Researcher: The target is an Inovirus Gp2 family protein from Rhodobacterales. The site spans its N-terminal helix, a second helical stretch, and a short helix and loop near the C-terminus.

Target sequence: MIQSALKHFYLRHPVPNPINITLTQKQVVDGQRIDDEISSANFRHFRNLLNSHLFGNAYKRHGRQLAMLVVRENGAWHRHHIHAIIEKPDHLTIEEFIALVLDCWTKTRFGYREHHFEQPTTQERKTGWLNYLLKKRSKDDLASSIDWANSTCFERR

Starting minibinder sequence: MSERERREGLEAALAEGAVRFFFMASRLTREELDDAVREFYETMADARRAGLNPELIAEIERLGDKQIEVAYRRNAEREAARR

How do the two meet?

Modeller: The structures and all effects on binding are computed predictions, not measurements. On binder helix 1, Val19, Phe22 and Phe23 cover a hydrophobic patch that includes target Leu6, Phe9 and Trp148. Binder helix 3 runs from target Ile2 past Trp148 to Glu37 and Arg44.

Researcher: Each design adds binder substitutions to the best design so far. What do Glu59→Arg and Leu63→Phe do?

Modeller: They are predicted to impair binding, so the starting design stays. Arg59 keeps the contact with target Ile2 and hydrogen bonds to the Lys139 backbone, while Phe63 reaches Ile2 as well as Ala143. Binder Val19, however, loses target Trp148, suggesting that extra bulk on helix 3 disturbs the seating of helix 1.

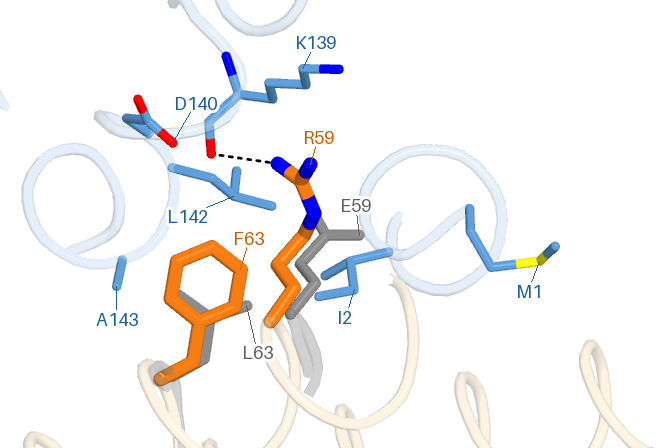
Leu63→Phe and Glu59→Arg near target Ile2, Lys139 and Ala143, with old side chains gray, new ones orange and target residues blue. Here and below, any dashes link polar atoms that lie close in one sampled model; some don't hold up in repeat predictions, and the text doesn't count them.

Researcher: What about Phe23→Leu with Leu63→Ala?

Modeller: This design ranks higher, and both substitutions carry forward. Leu23 retains target Phe9, Trp148, Ser151 and Cys153, giving up Leu6, Leu69 and Phe154. Ala63 only grazes target Ile2 and Ala143. Smaller side chains may let the helices settle more comfortably, though neither substitution can be credited alone.

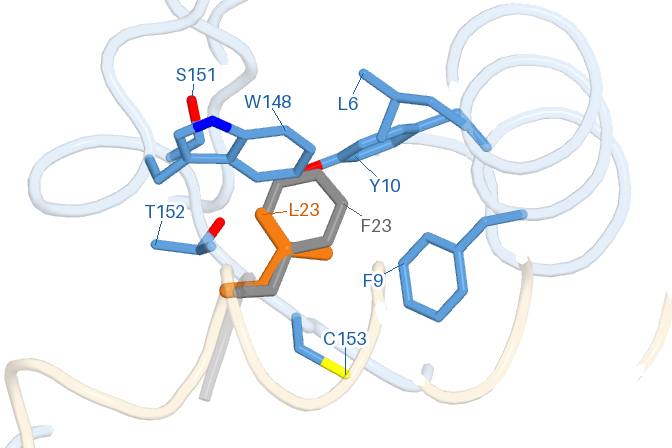
Phe23→Leu among target Phe9, Trp148, Ser151 and Cys153.

Researcher: And Glu16→Asp with Leu23→Gln?

Modeller: The pair is predicted to be very damaging and is dropped. Asp16 preserves the salt bridge to target Arg12. Gln23 trades contact with target Phe9 for hydrogen bonds to Tyr10 and the backbone of Thr152 and Cys153, and binder Val19 loses target Ala5 and Leu6. Those bonds may not repay the cost of taking an amide out of water.

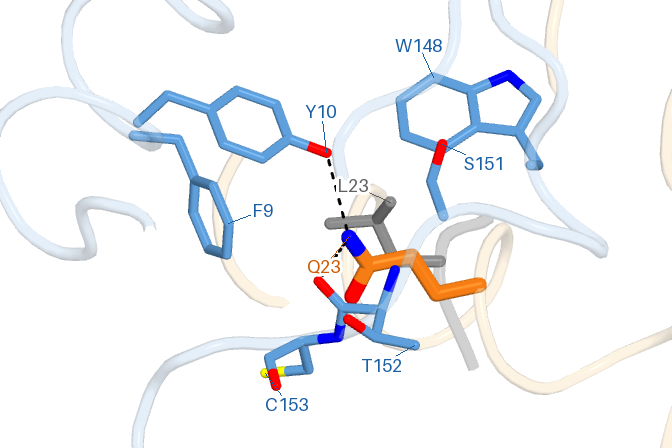
Leu23→Gln beside target Tyr10, Trp148, Thr152 and Cys153.

Researcher: How do Arg27→Ala and Gln67→Glu fare?

Modeller: They are predicted to weaken binding greatly, and neither is kept. Arg27 hydrogen bonds to the backbone of target Ala149 and Ser151, whereas alanine makes no lasting contact. Glu67 still lies against target Trp148, but now brings a charge to it. The binder shifts, and its Leu23 leaves target Phe9 and Ser151. Either substitution could be responsible.

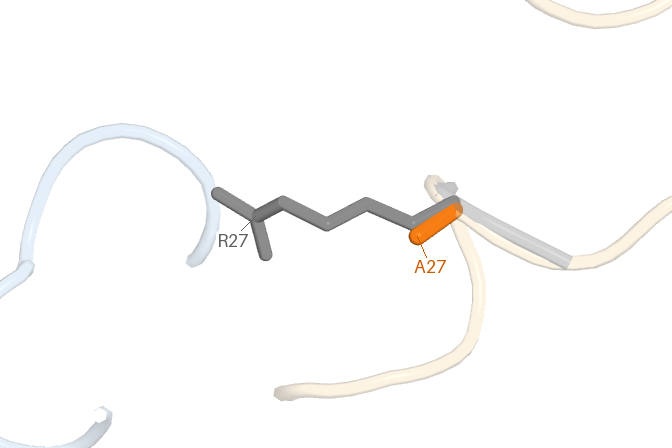
Arg27→Ala, with the old binder laid onto the new pose and no target residue near enough to draw.

Researcher: What happens with Phe22→Asn and Arg74→Pro?

Modeller: The design ranks far lower and is set aside. Beforehand, Phe22 rests on target Trp148 and Arg74 on target Arg44. Afterwards the binder cannot be placed reliably, so its new contacts are unknown. Losing an aromatic surface and putting proline into a helix are both plausible causes.

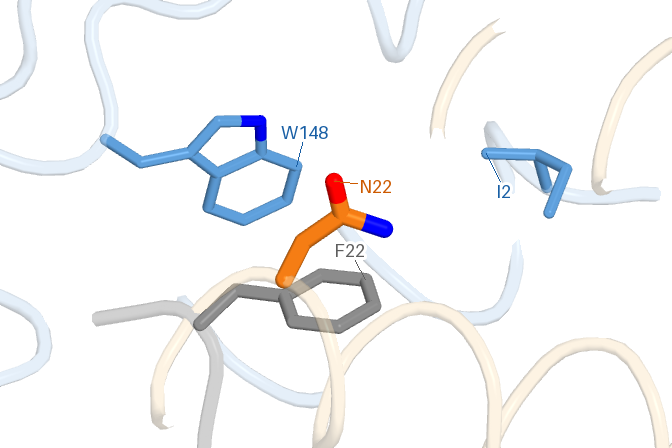
Phe22→Asn with target Ile2 and Trp148.

Researcher: What about Val19→Trp and Gln67→Met?

Modeller: Together they are predicted to be very harmful, so both are discarded. Trp19 keeps target Leu6, Phe9 and Trp148, loses Ala5 and adds Ile2 and Ala143. Met67 stays on Trp148. The binder moves, separating its Ser26 from target Ala149 and breaking the bond from its Arg27 to target Ser151. The indole may be too large for valine's space.

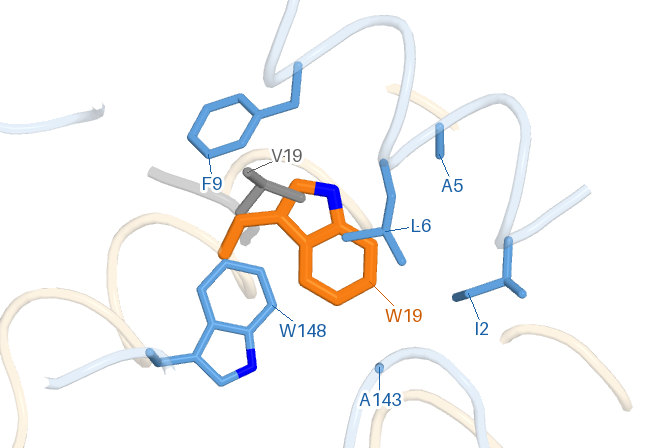
Val19→Trp among target Ile2, Leu6, Phe9 and Trp148.

Researcher: And Arg74→Trp alone?

Modeller: It is predicted to strengthen binding and joins the best design so far. Arg74 places a positive charge against target Arg44. Tryptophan keeps that contact and also reaches target Ser40 and Ala149. The gain probably comes from relieving repulsion while offering a broad ring, a good partner for arginine.

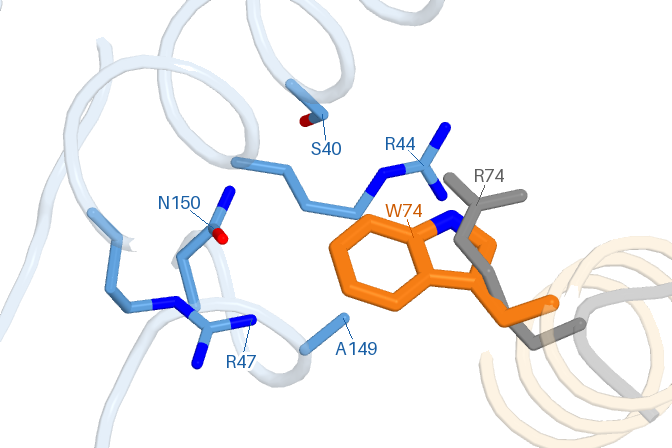
Arg74→Trp beside target Ser40, Arg44 and Ala149.

Researcher: What do Arg27→His and Ala63→Glu give?

Modeller: They are predicted to be tolerated, with no clear change, and are not adopted. His27 avoids arginine's like charge near target Arg47 and keeps the backbone bond to Ser151, but loses the one to Ala149. Glu63 reaches further than alanine and hydrogen bonds to target Trp148, though near the negative Asp141. Gains and losses may cancel.

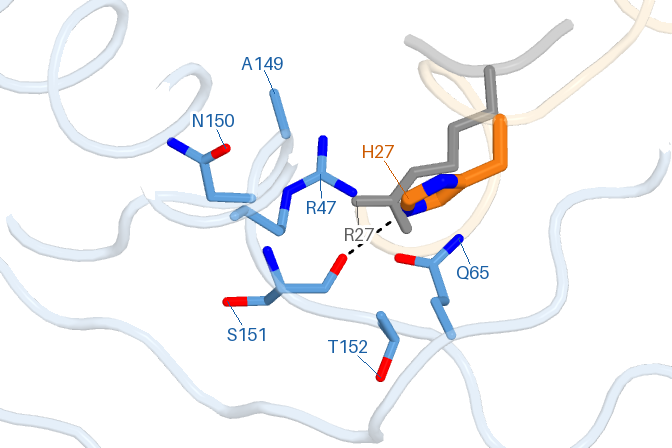
Arg27→His near target Arg47, Ala149 and Ser151.

Researcher: How about Phe22→Arg with Arg27→Ser?

Modeller: That combination is predicted to impair binding severely and is dropped. Arg22 still meets target Trp148, but replaces a hydrophobic ring with a charged chain. Ser27 merely brushes target Gln65 and lacks arginine's backbone bonds. Binder Glu59 and Ile60 also lose target Ile2, so the damage may involve both helices.

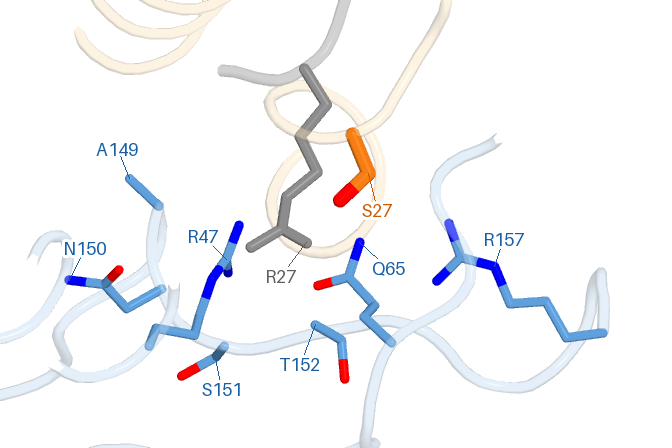
Arg27→Ser with target Gln65, Ala149 and Ser151.

Researcher: And Phe22→Val with Val70→Phe?

Modeller: This ranks much lower, and neither stays. Val22 offers target Trp148 a smaller surface. Position 70, previously just skimming target Ala149, now lies against it and against Arg44 and Arg47. The binder shifts, its Val19 losing target Trp148 and its Ser26 losing Ala149. The new contacts seem a poor exchange for the central ones.

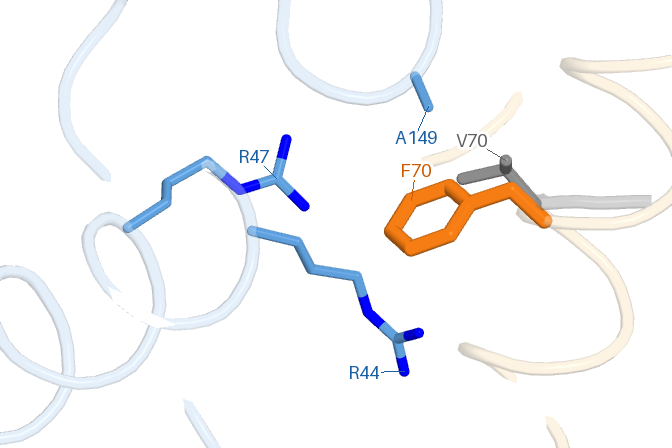
Val70→Phe near target Arg44, Arg47 and Ala149, with the old binder laid onto the new pose.

Researcher: What does Gln67→Phe do by itself?

Modeller: It is predicted to weaken binding sharply, so glutamine stays. Phenylalanine keeps the contact with target Trp148 and adds Ala149, and binder Trp74 gains target Asn150. These contacts don't explain the decline.

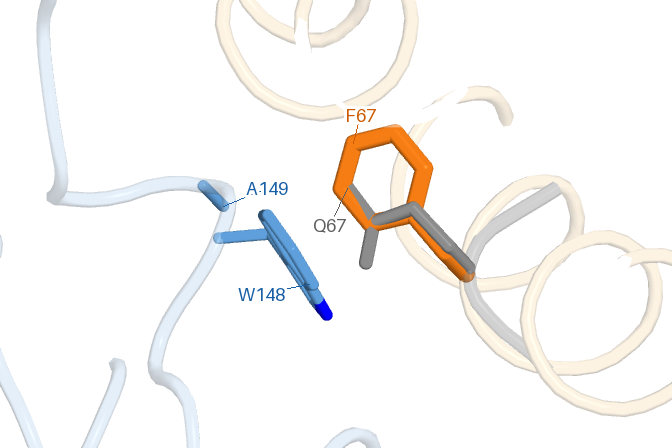
Gln67→Phe against target Trp148 and Ala149.

Researcher: What about Phe22→Tyr and Leu23→Tyr?

Modeller: They are predicted to be highly damaging and are not kept. Tyr22 adds target Ala143 to its Trp148 contact. Tyr23 holds target Phe9 and Trp148 but leaves Ser151 and Cys153, bonding instead to the backbone of Phe154 and Glu155. Larger, hydroxyl-bearing rings may fit this patch poorly, though their separate effects are unknown.

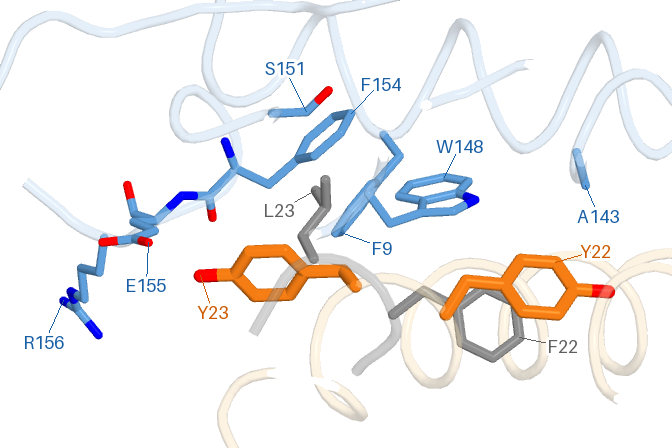
Leu23→Tyr and Phe22→Tyr among target Phe9, Ala143, Trp148, Phe154 and Glu155.

Researcher: How does Arg27→Ala fare alongside Arg73→His?

Modeller: The design ranks lower, and both arginines remain. Position 27 loses its backbone bonds to target Ala149 and Ser151, and position 73 loses its salt bridge to target Glu37. Neither replacement finds a stable partner, which probably accounts for the result.

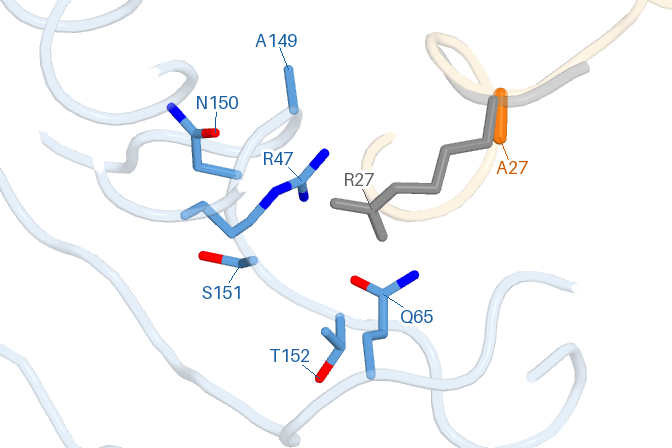
Arg27→Ala near target Arg47, Ala149 and Ser151.

Researcher: And Arg20→Val with Lys66→Phe?

Modeller: These are predicted to be harmful and are left out. Val20 still touches target Phe9 but cannot form arginine's salt bridge to Glu155, and the bridge from binder Glu16 to target Arg12 also goes. Phe66 swaps a faint contact with target Ser144 for Asp36 and Glu37, acidic neighbours that probably offer a nonpolar ring little.

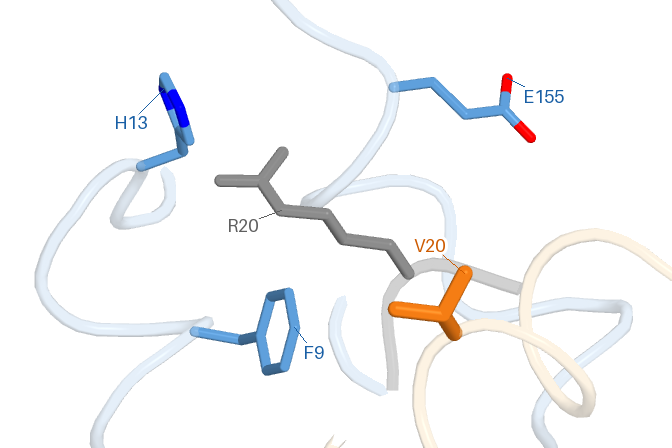
Arg20→Val beside target Phe9, His13 and Glu155.

Researcher: What comes of Met24→Arg with Ala63→Glu?

Modeller: The pair is predicted to improve binding, and both enter the best design so far. Arg24 lightly touches target Cys153, where methionine has no steady contact. Glu63 packs against target Ile2 and Trp148 and hydrogen bonds to the latter, whose indole NH suits a carboxylate. Binder Ser26 gains a bond to the target Ala149 backbone. Glu63 has the more visible role, but it brings no net gain when paired with His27, so the credit belongs to the pair.

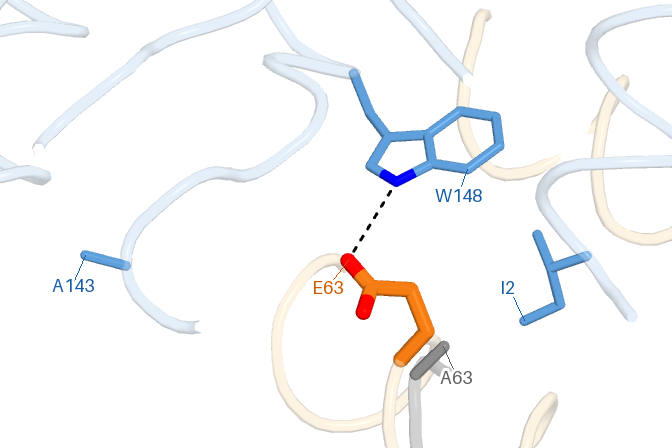
Ala63→Glu with target Ile2, Ala143 and Trp148.

Researcher: What about Leu23→Phe and Trp74→Arg, which restore two starting residues?

Modeller: The result ranks far lower, so Leu23 and Trp74 stay. Phe23 adds target Leu6 and Tyr10, but binder Ser26 loses its hold on target Ala149. Arg74 gives up target Ser40, Ala149 and Asn150 and again sets a positive charge beside Arg44. Repulsion probably contributes, and crowding at position 23 may too.

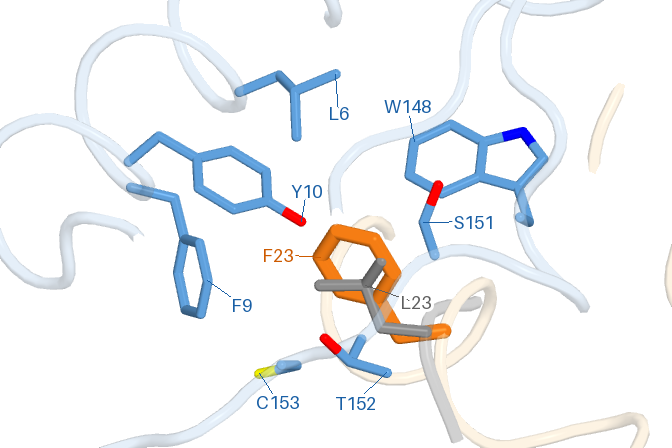
Leu23→Phe among target Leu6, Phe9, Tyr10 and Trp148.

Researcher: How do Ala15→Ser and Glu16→Met compare?

Modeller: They are predicted to be harmless but no advance, and are not carried forward. Position 15 remains in only glancing contact with the target. Met16 exchanges the salt bridge to target Arg12 for packing against Ala5, His8 and Phe9, while binder Arg20 loses Phe9. The trade appears roughly even.

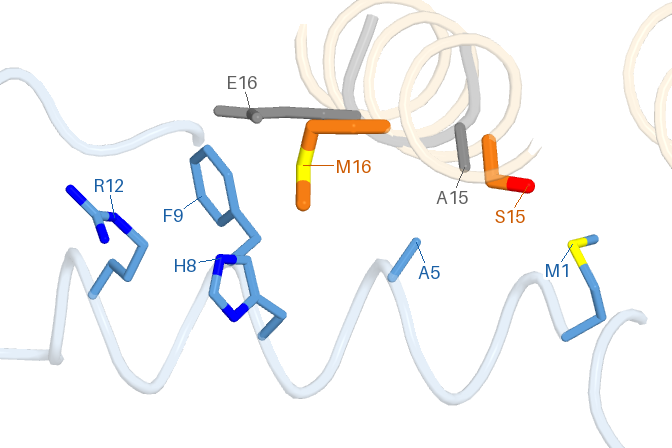
Glu16→Met and Ala15→Ser near target Ala5, His8, Phe9 and Arg12.

Researcher: And Arg24→Gln with Arg27→Glu?

Modeller: This is predicted to weaken binding, and the arginines are retained. Gln24 only skims target Cys153 and Arg156. Glu27 turns the like-charge pairing with target Arg47 into a salt bridge, but loses the backbone bonds to Ala149 and Ser151. Those bonds may matter more than matching the charge.

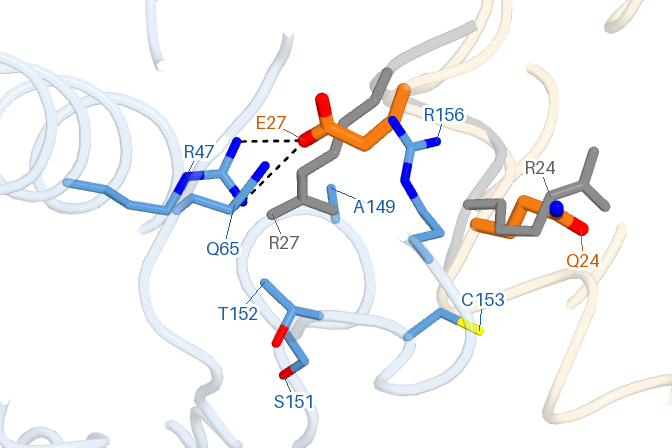
Arg27→Glu and Arg24→Gln with target Arg47, Ala149, Ser151, Cys153 and Arg156.

Researcher: What does Leu23→His do?

Modeller: It is predicted to impair binding greatly and is rejected. His23 keeps target Phe9, Trp148 and Ser151, exchanges Cys153 for Phe154, and hydrogen bonds to Tyr10 and the Ser151 backbone. Meanwhile binder Arg20 loses its bridge to target Glu155, and binder Ser26 its bond to Ala149. This single substitution suggests that leucine's shape and nonpolar surface count for more here than added hydrogen bonds.

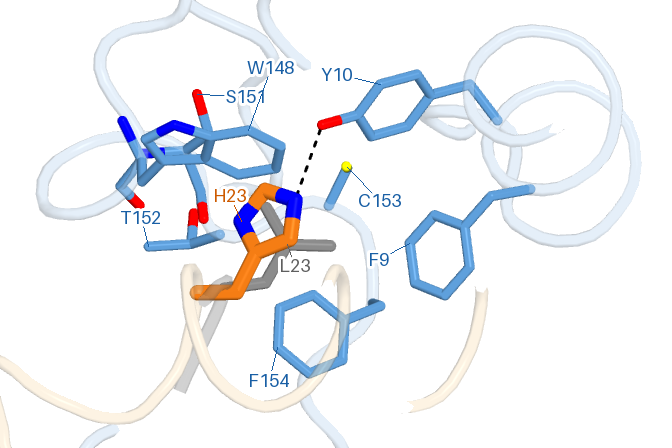
Leu23→His among target Phe9, Tyr10, Trp148 and Ser151.

Researcher: Which design is best overall?

Modeller: The one carrying Phe23→Leu, Met24→Arg, Leu63→Glu and Arg74→Trp. It ranks far higher than the start, and its interface is predicted with confidence.

Its sequence is: MSERERREGLEAALAEGAVRFFLRASRLTREELDDAVREFYETMADARRAGLNPELIAEIEREGDKQIEVAYRWNAEREAARR

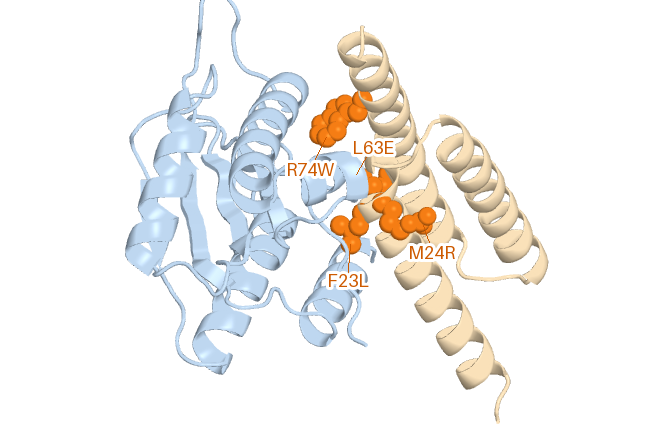
The whole final complex, with the target pale blue, the binder pale orange and side chains that differ from the start as orange spheres.

Researcher: So what does this target want from a binder?

Modeller: The predictions favor a closely fitted hydrophobic centre around target Phe9 and Trp148, supplied by a compact Val19, an aromatic Phe22 and an aliphatic Leu23. From binder helix 3, they favor Glu63 hydrogen bonding to target Trp148, Gln67 resting against it, and a neutral aromatic Trp74 beside target Arg44.

Around that centre, they favor binder Ser26 and Arg27 as donors to the target backbone at Ala149 and, for Arg27, Ser151. They also favor keeping binder Arg20 and Arg73 near target Glu155 and Glu37. Binder Arg24 accompanies the gain with Glu63, though its own role is unclear, and positions 15 and 16 look more permissive.

The clearest things to avoid in the binder are histidine at 23, phenylalanine at 67 and arginine at 74, each compared in isolation. Paired substitutions argue less directly against other polar or aromatic residues at 23, great bulk at 19, replacing Phe22, and giving up the backbone bonds at 27. Added contacts often fail to help predicted binding when they displace those already in place.